Tuning an antibody Fv against a bacterial DNA polymerase beta-like region

The target, a bacterial DNA polymerase beta-like protein region: MDKNTVITAIIFFEKCLTDKGINISKIILFGSYANGTPDNESDVDLVIVSNDFDGKNIFERATLTKEAEILTIKKYLIPLDIITFSDKEFESQSINGEIIYDKTKKAA

The starting antibody Fv: VH: EVQLVESGGGLVKPGGSLKLSCAASGFNLGFYYMSWVRQTPEKRLELVAHIQGLNGGTYYPDTVKGRFTISRDNAKNTLYLQMSSLKSEDTAMYYCTRIHDGSLGAQYWGQGTTLTVSS VL: DIVMTQSHKFMSTSVGDRVSITCKASQDVDNFRAWYQQRPGQSPKLLIYSDDLRYTGVPDRFTGSGSGTDFTFTISSVQAEDLAVYYCQQSFEYSFTFGGGTKLEIK

Computed backbone of the complex, before any changes:
């Protein structure tokens, strides 16, 4: 799958999350698709950053993201592999990846 | 490539203690939800413990709560399971797993390490 | 705890056959169901998650389905390498619970 199709799928995923009322701060593509080294079995590796994850455990976070994930996988036939961070959890991290969505850059 | 390699299993008498290790490679262990899952001699699979990535939150089922402690060393990229007050029913193959945040499925499993609790 | 029941511990089939393995949850677990394969001498492997999604690299012959509390894992055309134990699992609650497993034997 080419990277432009992957980026289109990620934008759809963000829209699905936002439609569910989740306030996304950032979405970061990392791993092989970000590095330009994907193969036929590569996952689309994403970090999803939102204050809506703060204070929530793995089960609560999965409830927030599951429908958007299912819709995106079924529409684009892509293998998503997500990590969820709160904004606080993300602040001190250095993720080697490409920012696909940034709420602060869309606020113009 | 994601790899998980468990070690530290062995034979222990009832009431004894043992610490299992899981060396992770190909990913930053501290970012992911990690679990220990055991397989009994009857081939039943049972969750033993979870640890949440960055916030370090832990969970234990009642069968092991108070006796087992999941922990990690992010600098060594290693997950641990400290087990104490061991019982014969703790005899199992112990697997280290990485949990997918969205699906809550265990995506990656190590090869396992065996604990036998016997007199 | 949510109990996951696989009523058949063993099933026999032949190469090319369609086989279905069933699992029943003691309560509704929404979209939080998975299926695992464990071949002899190997660790479990995730095949199906979120009810009907195939994990990366899983062949099309493996499908998941179900409604309410009744869930089915189907192999549309069994291959020799499908000799394994198959486990259902729910992840709706903190305490993940697995079915007892169904061993598929190939004649």
């Amino acid at each position: 799958m080419d990277k432009n199709t992957v980026i289109t799928a990620i934008i759809f995923f963000e829209k699905c999350l936002t439609d569910k009322g989740i306030n996304i701060s950032k979405i970061i593509l990392f791993g092989s698709y970000a590095n330009g080294t994907p193969d036929n079995e590569s996952d689309v590796d994403l970090v999803i950053v939102s204050n809506d994850f703060d204070g929530k455990n793995i089960f609560e976070r999965a409830t927030l993201t599951k429908e958007a994930e299912i819709l995106t996988i079924k529409k684009y036939l892509i293998p998503l592999d997500i990590i969820t961070f709160s904004d606080k959890e993300f602040e001190s991290q250095s993720i080697n990846g490409e920012i696909i969505y940034d709420k602060t850059k869309k606020a113009a | 490539e994601v790899q998980l390699v468990e070690s530290g299993g062995g034979l222990v008498k009832p009431g004894g203690s043992l610490k299992l290790s899981c060396a992770a490679s190909g990913f930053n262990l501290g970012f992911y939800y990690m679990s220990w899952v055991r397989q009994t001699p009857e081939k039943r699979l049972e969750l033993v413990a979870h640890i949440q990535g960055l916030n370090g939150g832990t969970y234990y089922p009642d069968t092991v709560k108070g006796r087992f402690t999941i922990s990690r060393d992010n600098a060594k990229n290693t997950l641990y399971l400290q087990m104490s007050s061991l019982k014969s029913e703790d005899t199992a193959m112990y697997y280290c797993t990485r949990i997918h945040d969205g699906s809550l499925g265990a995506q990656y499993w190590g090869q396992g390490t065996t604990l036998t609790v016997s007199s | 705890d949510i109990v996951m029941t696989q009523s058949h511990k063993f099933m026999s089939t032949s190469v090319g056959d369609r086989v279905s393995i069933t699992c029943k949850a003691s309560q509704d677990v929404d979209n939080f169901r998975a299926w695992y394969q464990q071949r002899p001498g190997q660790s479990p492997k995730l095949l199906i998650y979120s009810d009907d999604l195939r994990y990366t690299g899983v062949p099309d012959r493996f499908t998941g389905s179900g409604s309410g509390t009744d869930f089915t894992f189907t192999i549309s055309s069994v291959q020799a390498e499908d000799l394994a134990v198959y486990y259902c699992q729910q992840s709706f609650e903190y305490s993940f619970t697995f079915g007892g497993g169904t061993k598929l034997e190939i004649k």

The site combined a helical stretch of the target, from I58 to K74, with the strand from L80 to F85 and nearby loops. It offered hydrophobic side chains such as I58, F59, I70 and F85 among charged ones such as K66, E69 and D81. Below, antibody residues are labelled heavy or light and numbered sequentially along each chain, and all other residues are the target's. Every structure and effect described here was computed, with designs judged at the predicted interface, and nothing was measured.

The first candidate combined heavy G102L, heavy Q107N and light N31S, and computed binding went down. Heavy G102 had sat loosely beside target A62, T65, K66, E69 and I82. Leucine leaned on E69, while neighbouring heavy D101 lost its contact with I83 and a hydrogen bond to T84. Light S31 hydrogen-bonded to K66 but gave up I70. Crowding in the heavy CDR3 loop was a possible cause, though no swap was isolated.

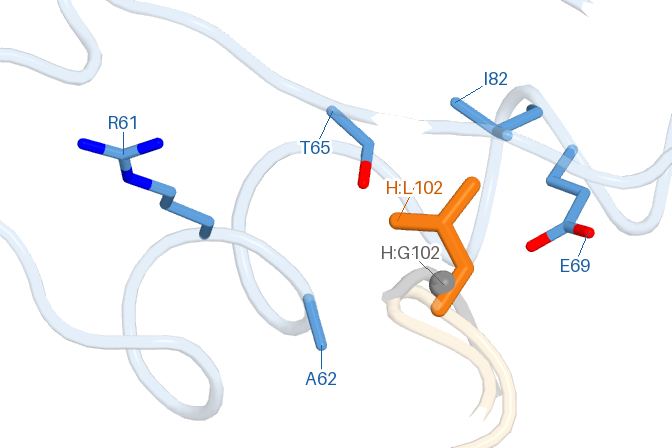
Heavy G102L near target A62, T65, E69 and I82, with the old side chain gray, the new one orange and the target blue. These views use one predicted model apiece and draw its polar contacts as dashes; the text counts only contacts that most of the models share.

With heavy L54F, heavy G102R and light F32L, the next candidate was expected to be a much weaker binder. The arginine made a salt bridge to E69 and a hydrogen bond to the L80 backbone, and heavy F54 kept the leucine's partners. Light L32, however, lost the aromatic ring's packing against A62 and K66. That loss, or bulk replacing the glycine, may have outweighed the new polar contacts.

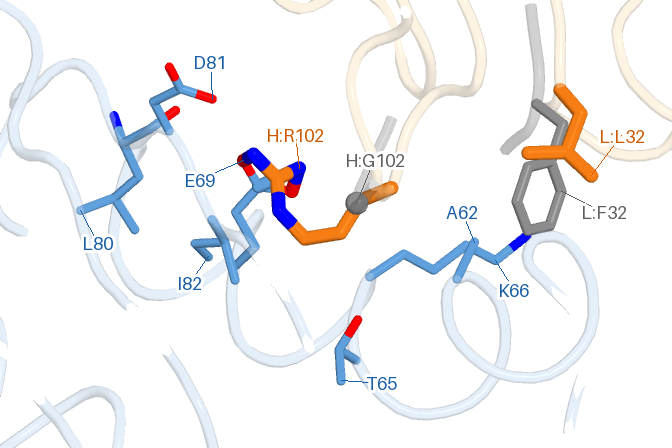
Heavy G102R and light F32L among target A62, K66, E69, L80 and I82.

Heavy L54P alone left computed binding about the same. Proline still lay against F85 and E89 but no longer reached Q93, suggesting that this part of the leucine's contact mattered little.

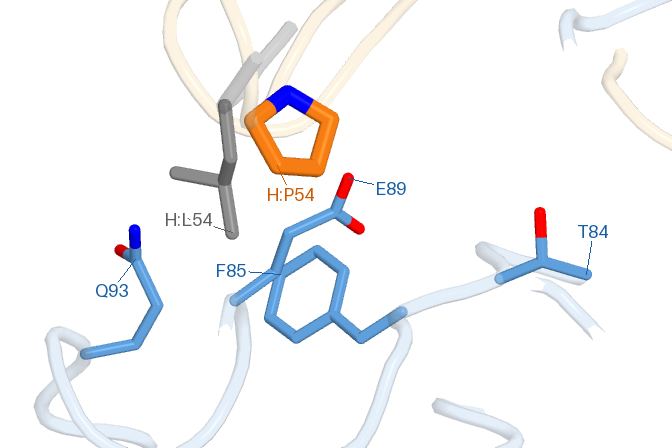
Heavy L54P beside target F85, E89 and Q93.

Heavy D101N also made little difference to computed binding. Aspartate had rested on I82 and I83 and hydrogen-bonded to both the side chain and backbone of T84, whereas asparagine kept only I82. Perhaps those bonds did little more than repay the cost of taking a charged group out of water.

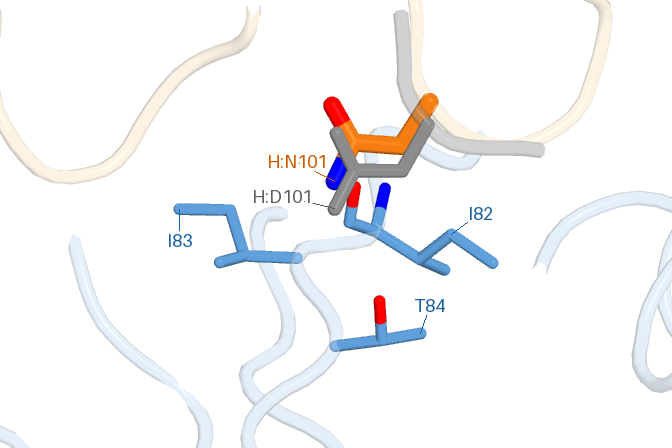
Heavy D101N beside target I82, I83 and T84.

Heavy Q52E, heavy H100R and light Y94P came together, and computed binding went up. Heavy E52 settled against N57 and accepted a hydrogen bond from the I58 backbone, where glutamine had only grazed the surface. Heavy R100 kept the histidine's bond to the L80 backbone and traded packing on D81 for a salt bridge to E69, a natural partner for a long, positive side chain. Light P94 kept F59 but let go of N57. The credit could not be divided, and all three swaps were carried forward in the best design so far.

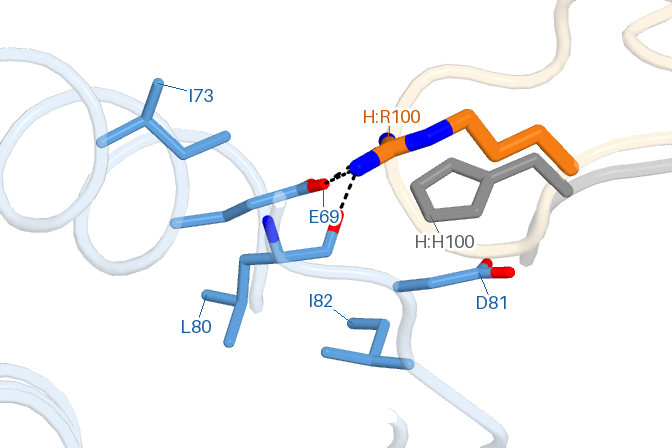
Heavy H100R near target E69, L80 and D81.

Computed binding held steady with light S91L, which was not kept. Serine and leucine both only brushed F59, so the added hydrophobic surface apparently found nothing to cover.

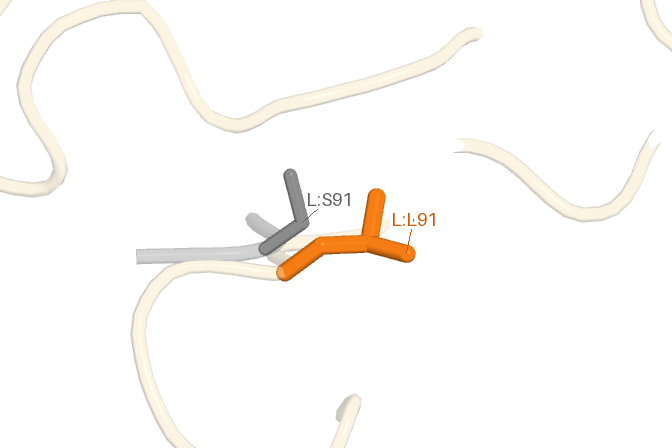
Light S91L, with no target residue close enough to draw.

A candidate with heavy F31Y, heavy L54I and light D51A was predicted to bind about as well as the best design so far. Both heavy swaps preserved their contacts around F85 and Q93. Light A51 lost the aspartate's contact with I70 and its salt bridge to K74, but light D52 took over that bridge, which may have cushioned the loss.

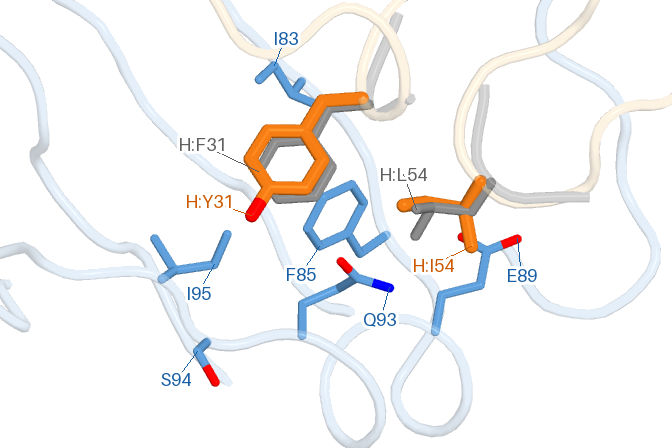
Heavy F31Y and heavy L54I near target F85, E89, Q93 and I95.

Heavy R98H, tried alone, was expected to give a weaker binder. Arginine had formed a salt bridge with D81, while histidine, shorter and mostly uncharged at neutral pH, made no lasting target contact. With no other contact changing, the lost charge pair was the likely reason.

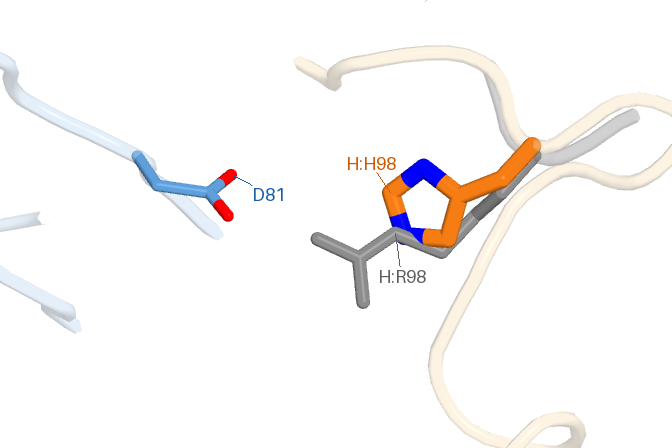
Heavy R98H beside target D81.

Heavy S103V was another single swap, and computed binding rose. Serine had hardly met E69. Valine nestled against K66, E69 and I70, and its backbone hydrogen-bonded to E69. Lysine and glutamate have hydrocarbon stems below their charged tips, so a small branched side chain plausibly found useful nonpolar surface here. The K74 salt bridge also passed from light D51 to light D52. The valine joined the best design so far.

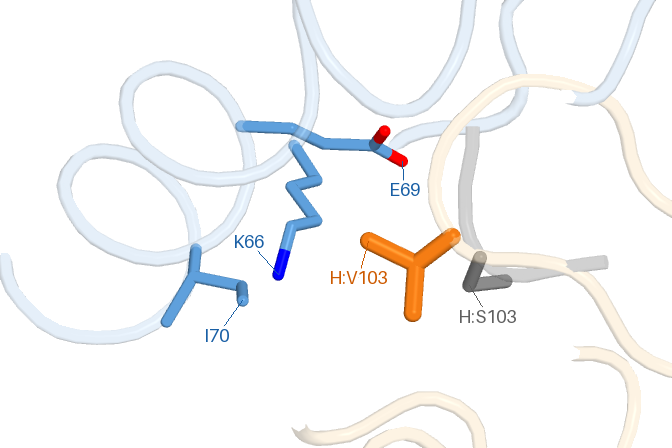
Heavy S103V beside target K66, E69 and I70.

After heavy Y33K, light N31Q and light E93I, computed binding fell. Heavy K33 still touched I58, light Q31 still hydrogen-bonded to K66, and light I93 stayed at the margin of F59. The contacts did not explain the drop, although a charge beside hydrophobic I58 could have been costly.

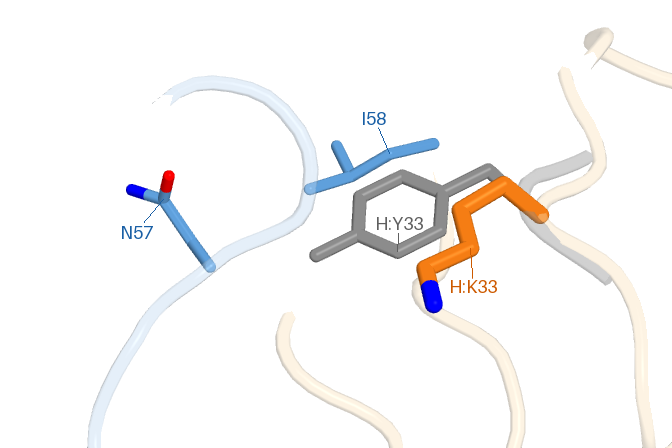
Heavy Y33K near target N57 and I58.

Heavy R100K, heavy D101S and light L53I together left computed binding essentially unchanged. Lysine kept the L80 backbone bond and paired with D81 in place of E69, so either acid seemed a workable partner. Heavy S101 retained only I82, again suggesting that the T84 bonds were dispensable. Light I53 exchanged I73 for I70 and stayed on K74.

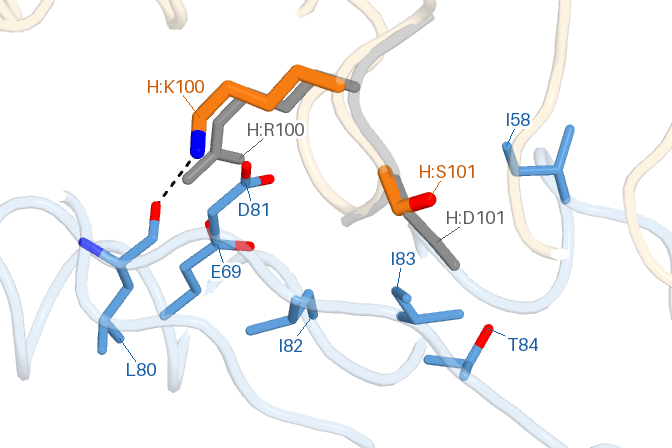
Heavy R100K and heavy D101S near target E69, L80, D81, I82 and T84.

With heavy G105A, computed binding stayed level. Neither residue held a contact with the target. Heavy Q107 gained a hydrogen bond to D43 while heavy V103 lost its hold on E69, indirect shifts that may have cancelled.

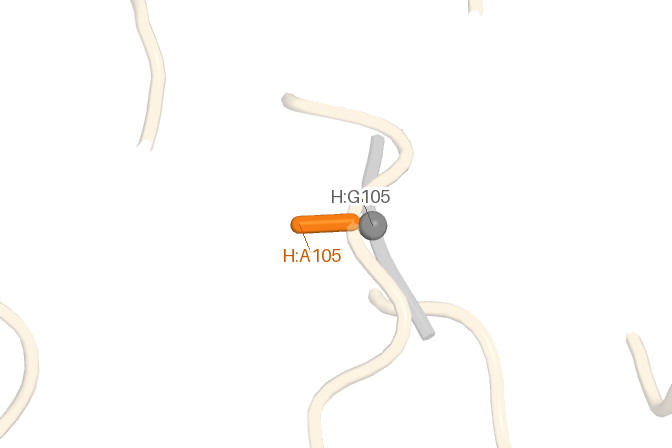
Heavy G105A, with no target residue near enough to show.

The candidate carrying heavy L104F, heavy Y108F and light S50Y was expected to be a weaker binder. Heavy L104 had fitted against I58, F59 and A62, and phenylalanine lost all of them, perhaps because the rigid ring could not occupy the same space. Heavy F108 lost only a glancing approach to D43. Light Y50 gained packing on K66 and I70, but heavy V103 slipped off K66.

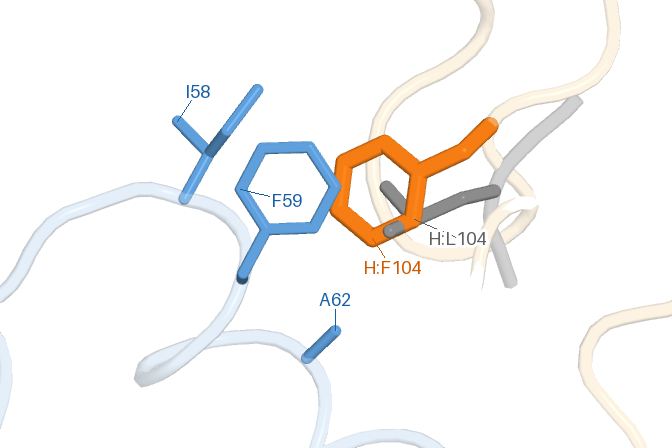
Heavy L104F near target I58, F59 and A62.

Heavy Y33L, heavy G53P and light F96Y sent computed binding up. Heavy L33 touched F59 as well as I58, and heavy P53 met I58 where glycine had offered no contact. Heavy E52 regained its bond to the I58 backbone, and light Y96 stayed on F59. Although heavy D101 and heavy L104 moved off I58, better-shaped nonpolar cover of this patch was a reasonable explanation for the combined gain. All three swaps entered the best design so far.

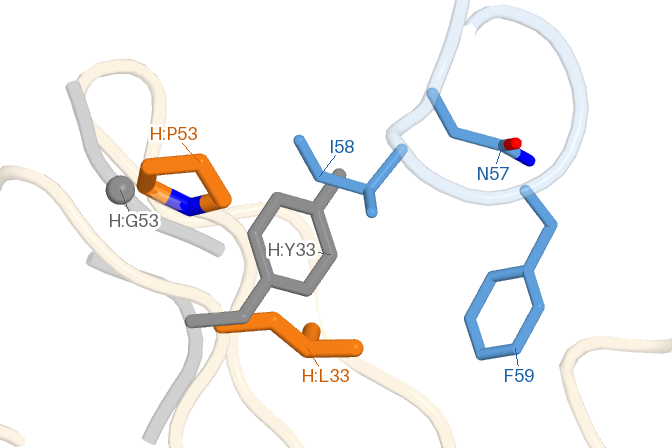
Heavy Y33L and heavy G53P beside target N57, I58 and F59.

Next came heavy F31Y, heavy V103S and light F32W, with no appreciable change in computed binding. Heavy Y31 added a hydrogen bond to Q93, and light W32 kept A62, T63 and K66. Heavy S103 gave up the valine's packing but bonded to E69 through both side chain and backbone. Since valine had helped earlier, these new bonds or the larger ring may have offset its removal.

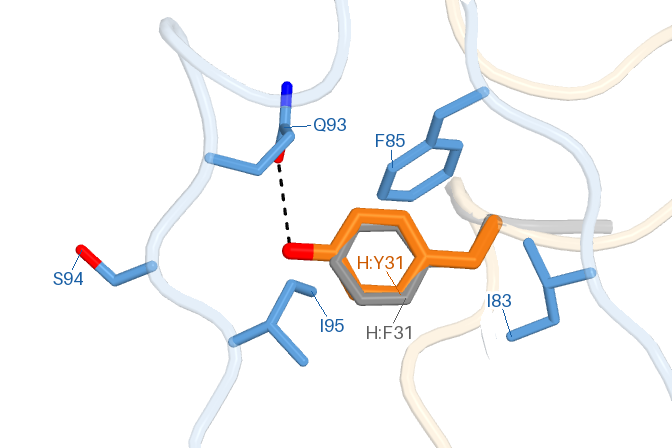
Heavy F31Y near target I83, F85, Q93 and I95.

Light S50K, light D52G and light T56N lowered computed binding. Light K50 left I70 for a salt bridge with E69, and light N56 gained hydrogen bonds to E41, S42 and D43. Meanwhile, light G52 lost the K74 salt bridge, and heavy V103 came away from K66 and E69. The new polar contacts seemingly did not make up for those displaced.

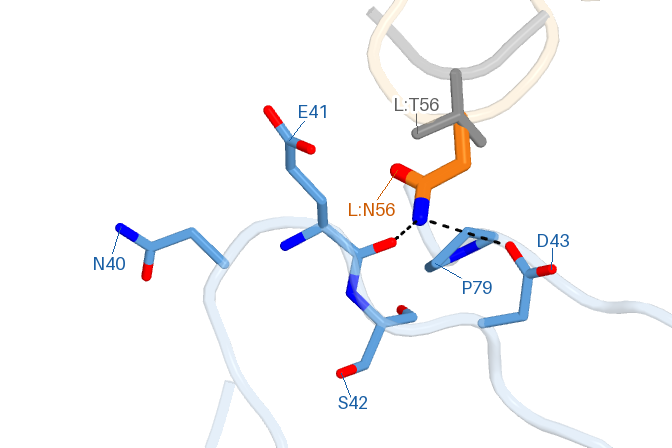
Light T56N near target E41, S42, D43 and P79.

For heavy D101E, heavy G102Y and light L53W, computed binding dropped sharply. Heavy E101 kept the T84 bonds but exchanged I82 for I58, and light W53 lost I70. Heavy Y102 leaned on E69, while heavy V103 lost its K66 contact and its backbone bond to E69. Leucine, arginine and tyrosine at heavy 102 had now all appeared in candidates predicted to be weaker. That suggested a need for glycine's small size or flexibility, though other swaps were always present.

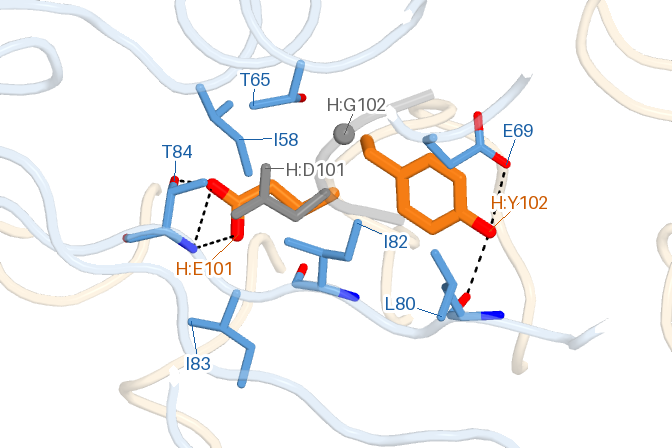
Heavy D101E and heavy G102Y among target I58, E69, I82, I83 and T84.

Heavy L33F, heavy R98H and light N31D gave a candidate expected to bind more weakly. Light D31 gained a salt bridge to K66 and heavy F33 kept I58 and F59, but heavy E52 lost its grip on I58. Heavy H98 again failed to engage D81, a likely contributor given its effect alone.

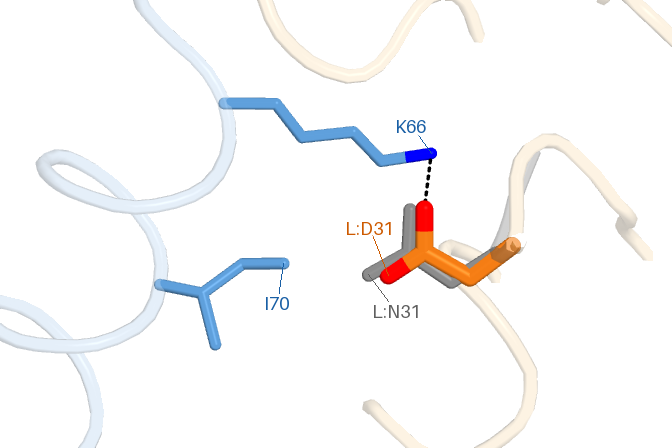
Light N31D beside target K66 and I70.

The best design overall carried heavy Y33L, heavy Q52E, heavy G53P, heavy H100R, heavy S103V, light Y94P and light F96Y. It was expected to be a much stronger binder than the start, and its interface was predicted with confidence.

Its sequence: VH: EVQLVESGGGLVKPGGSLKLSCAASGFNLGFYLMSWVRQTPEKRLELVAHIEPLNGGTYYPDTVKGRFTISRDNAKNTLYLQMSSLKSEDTAMYYCTRIRDGVLGAQYWGQGTTLTVSS VL: DIVMTQSHKFMSTSVGDRVSITCKASQDVDNFRAWYQQRPGQSPKLLIYSDDLRYTGVPDRFTGSGSGTDFTFTISSVQAEDLAVYYCQQSFEPSYTFGGGTKLEIK

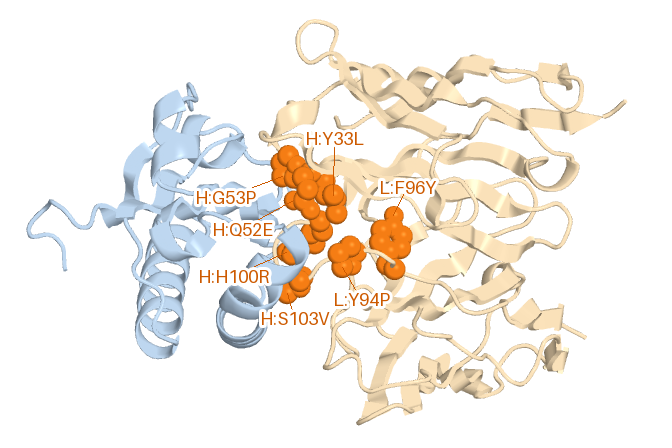
The final complex, with the target pale blue, the antibody pale orange and the side chains that differ from the start as orange spheres.

For this target, the predictions favored close nonpolar cover of I58, F59 and A62, supplied by heavy L33, heavy P53, heavy L104, light P94 and light Y96, with heavy E52 bonding to the I58 backbone. Along the helix, they favored a small hydrophobic residue at heavy 103 against K66, E69 and I70, and an aromatic ring at light 32. Another aromatic at heavy 31 and an aliphatic residue at heavy 54 covered the F85 region, where conservative swaps were tolerated.

The preferred charges complemented the target's: arginine at heavy 98 for D81, arginine or lysine at heavy 100 for E69 or D81, and light chain aspartates near K66 and K74. Heavy R98 and heavy V103 had the clearest support, since each position was tested alone, whereas heavy 101 could shed its T84 bonds at little predicted cost.

The predictions argued against histidine at heavy 98 and, less directly, against bulk at heavy 102, phenylalanine at heavy 104, lysine at heavy 33 and leucine at light 32. Extra salt bridges and hydrogen bonds often failed to raise computed binding when existing contacts were lost along the way.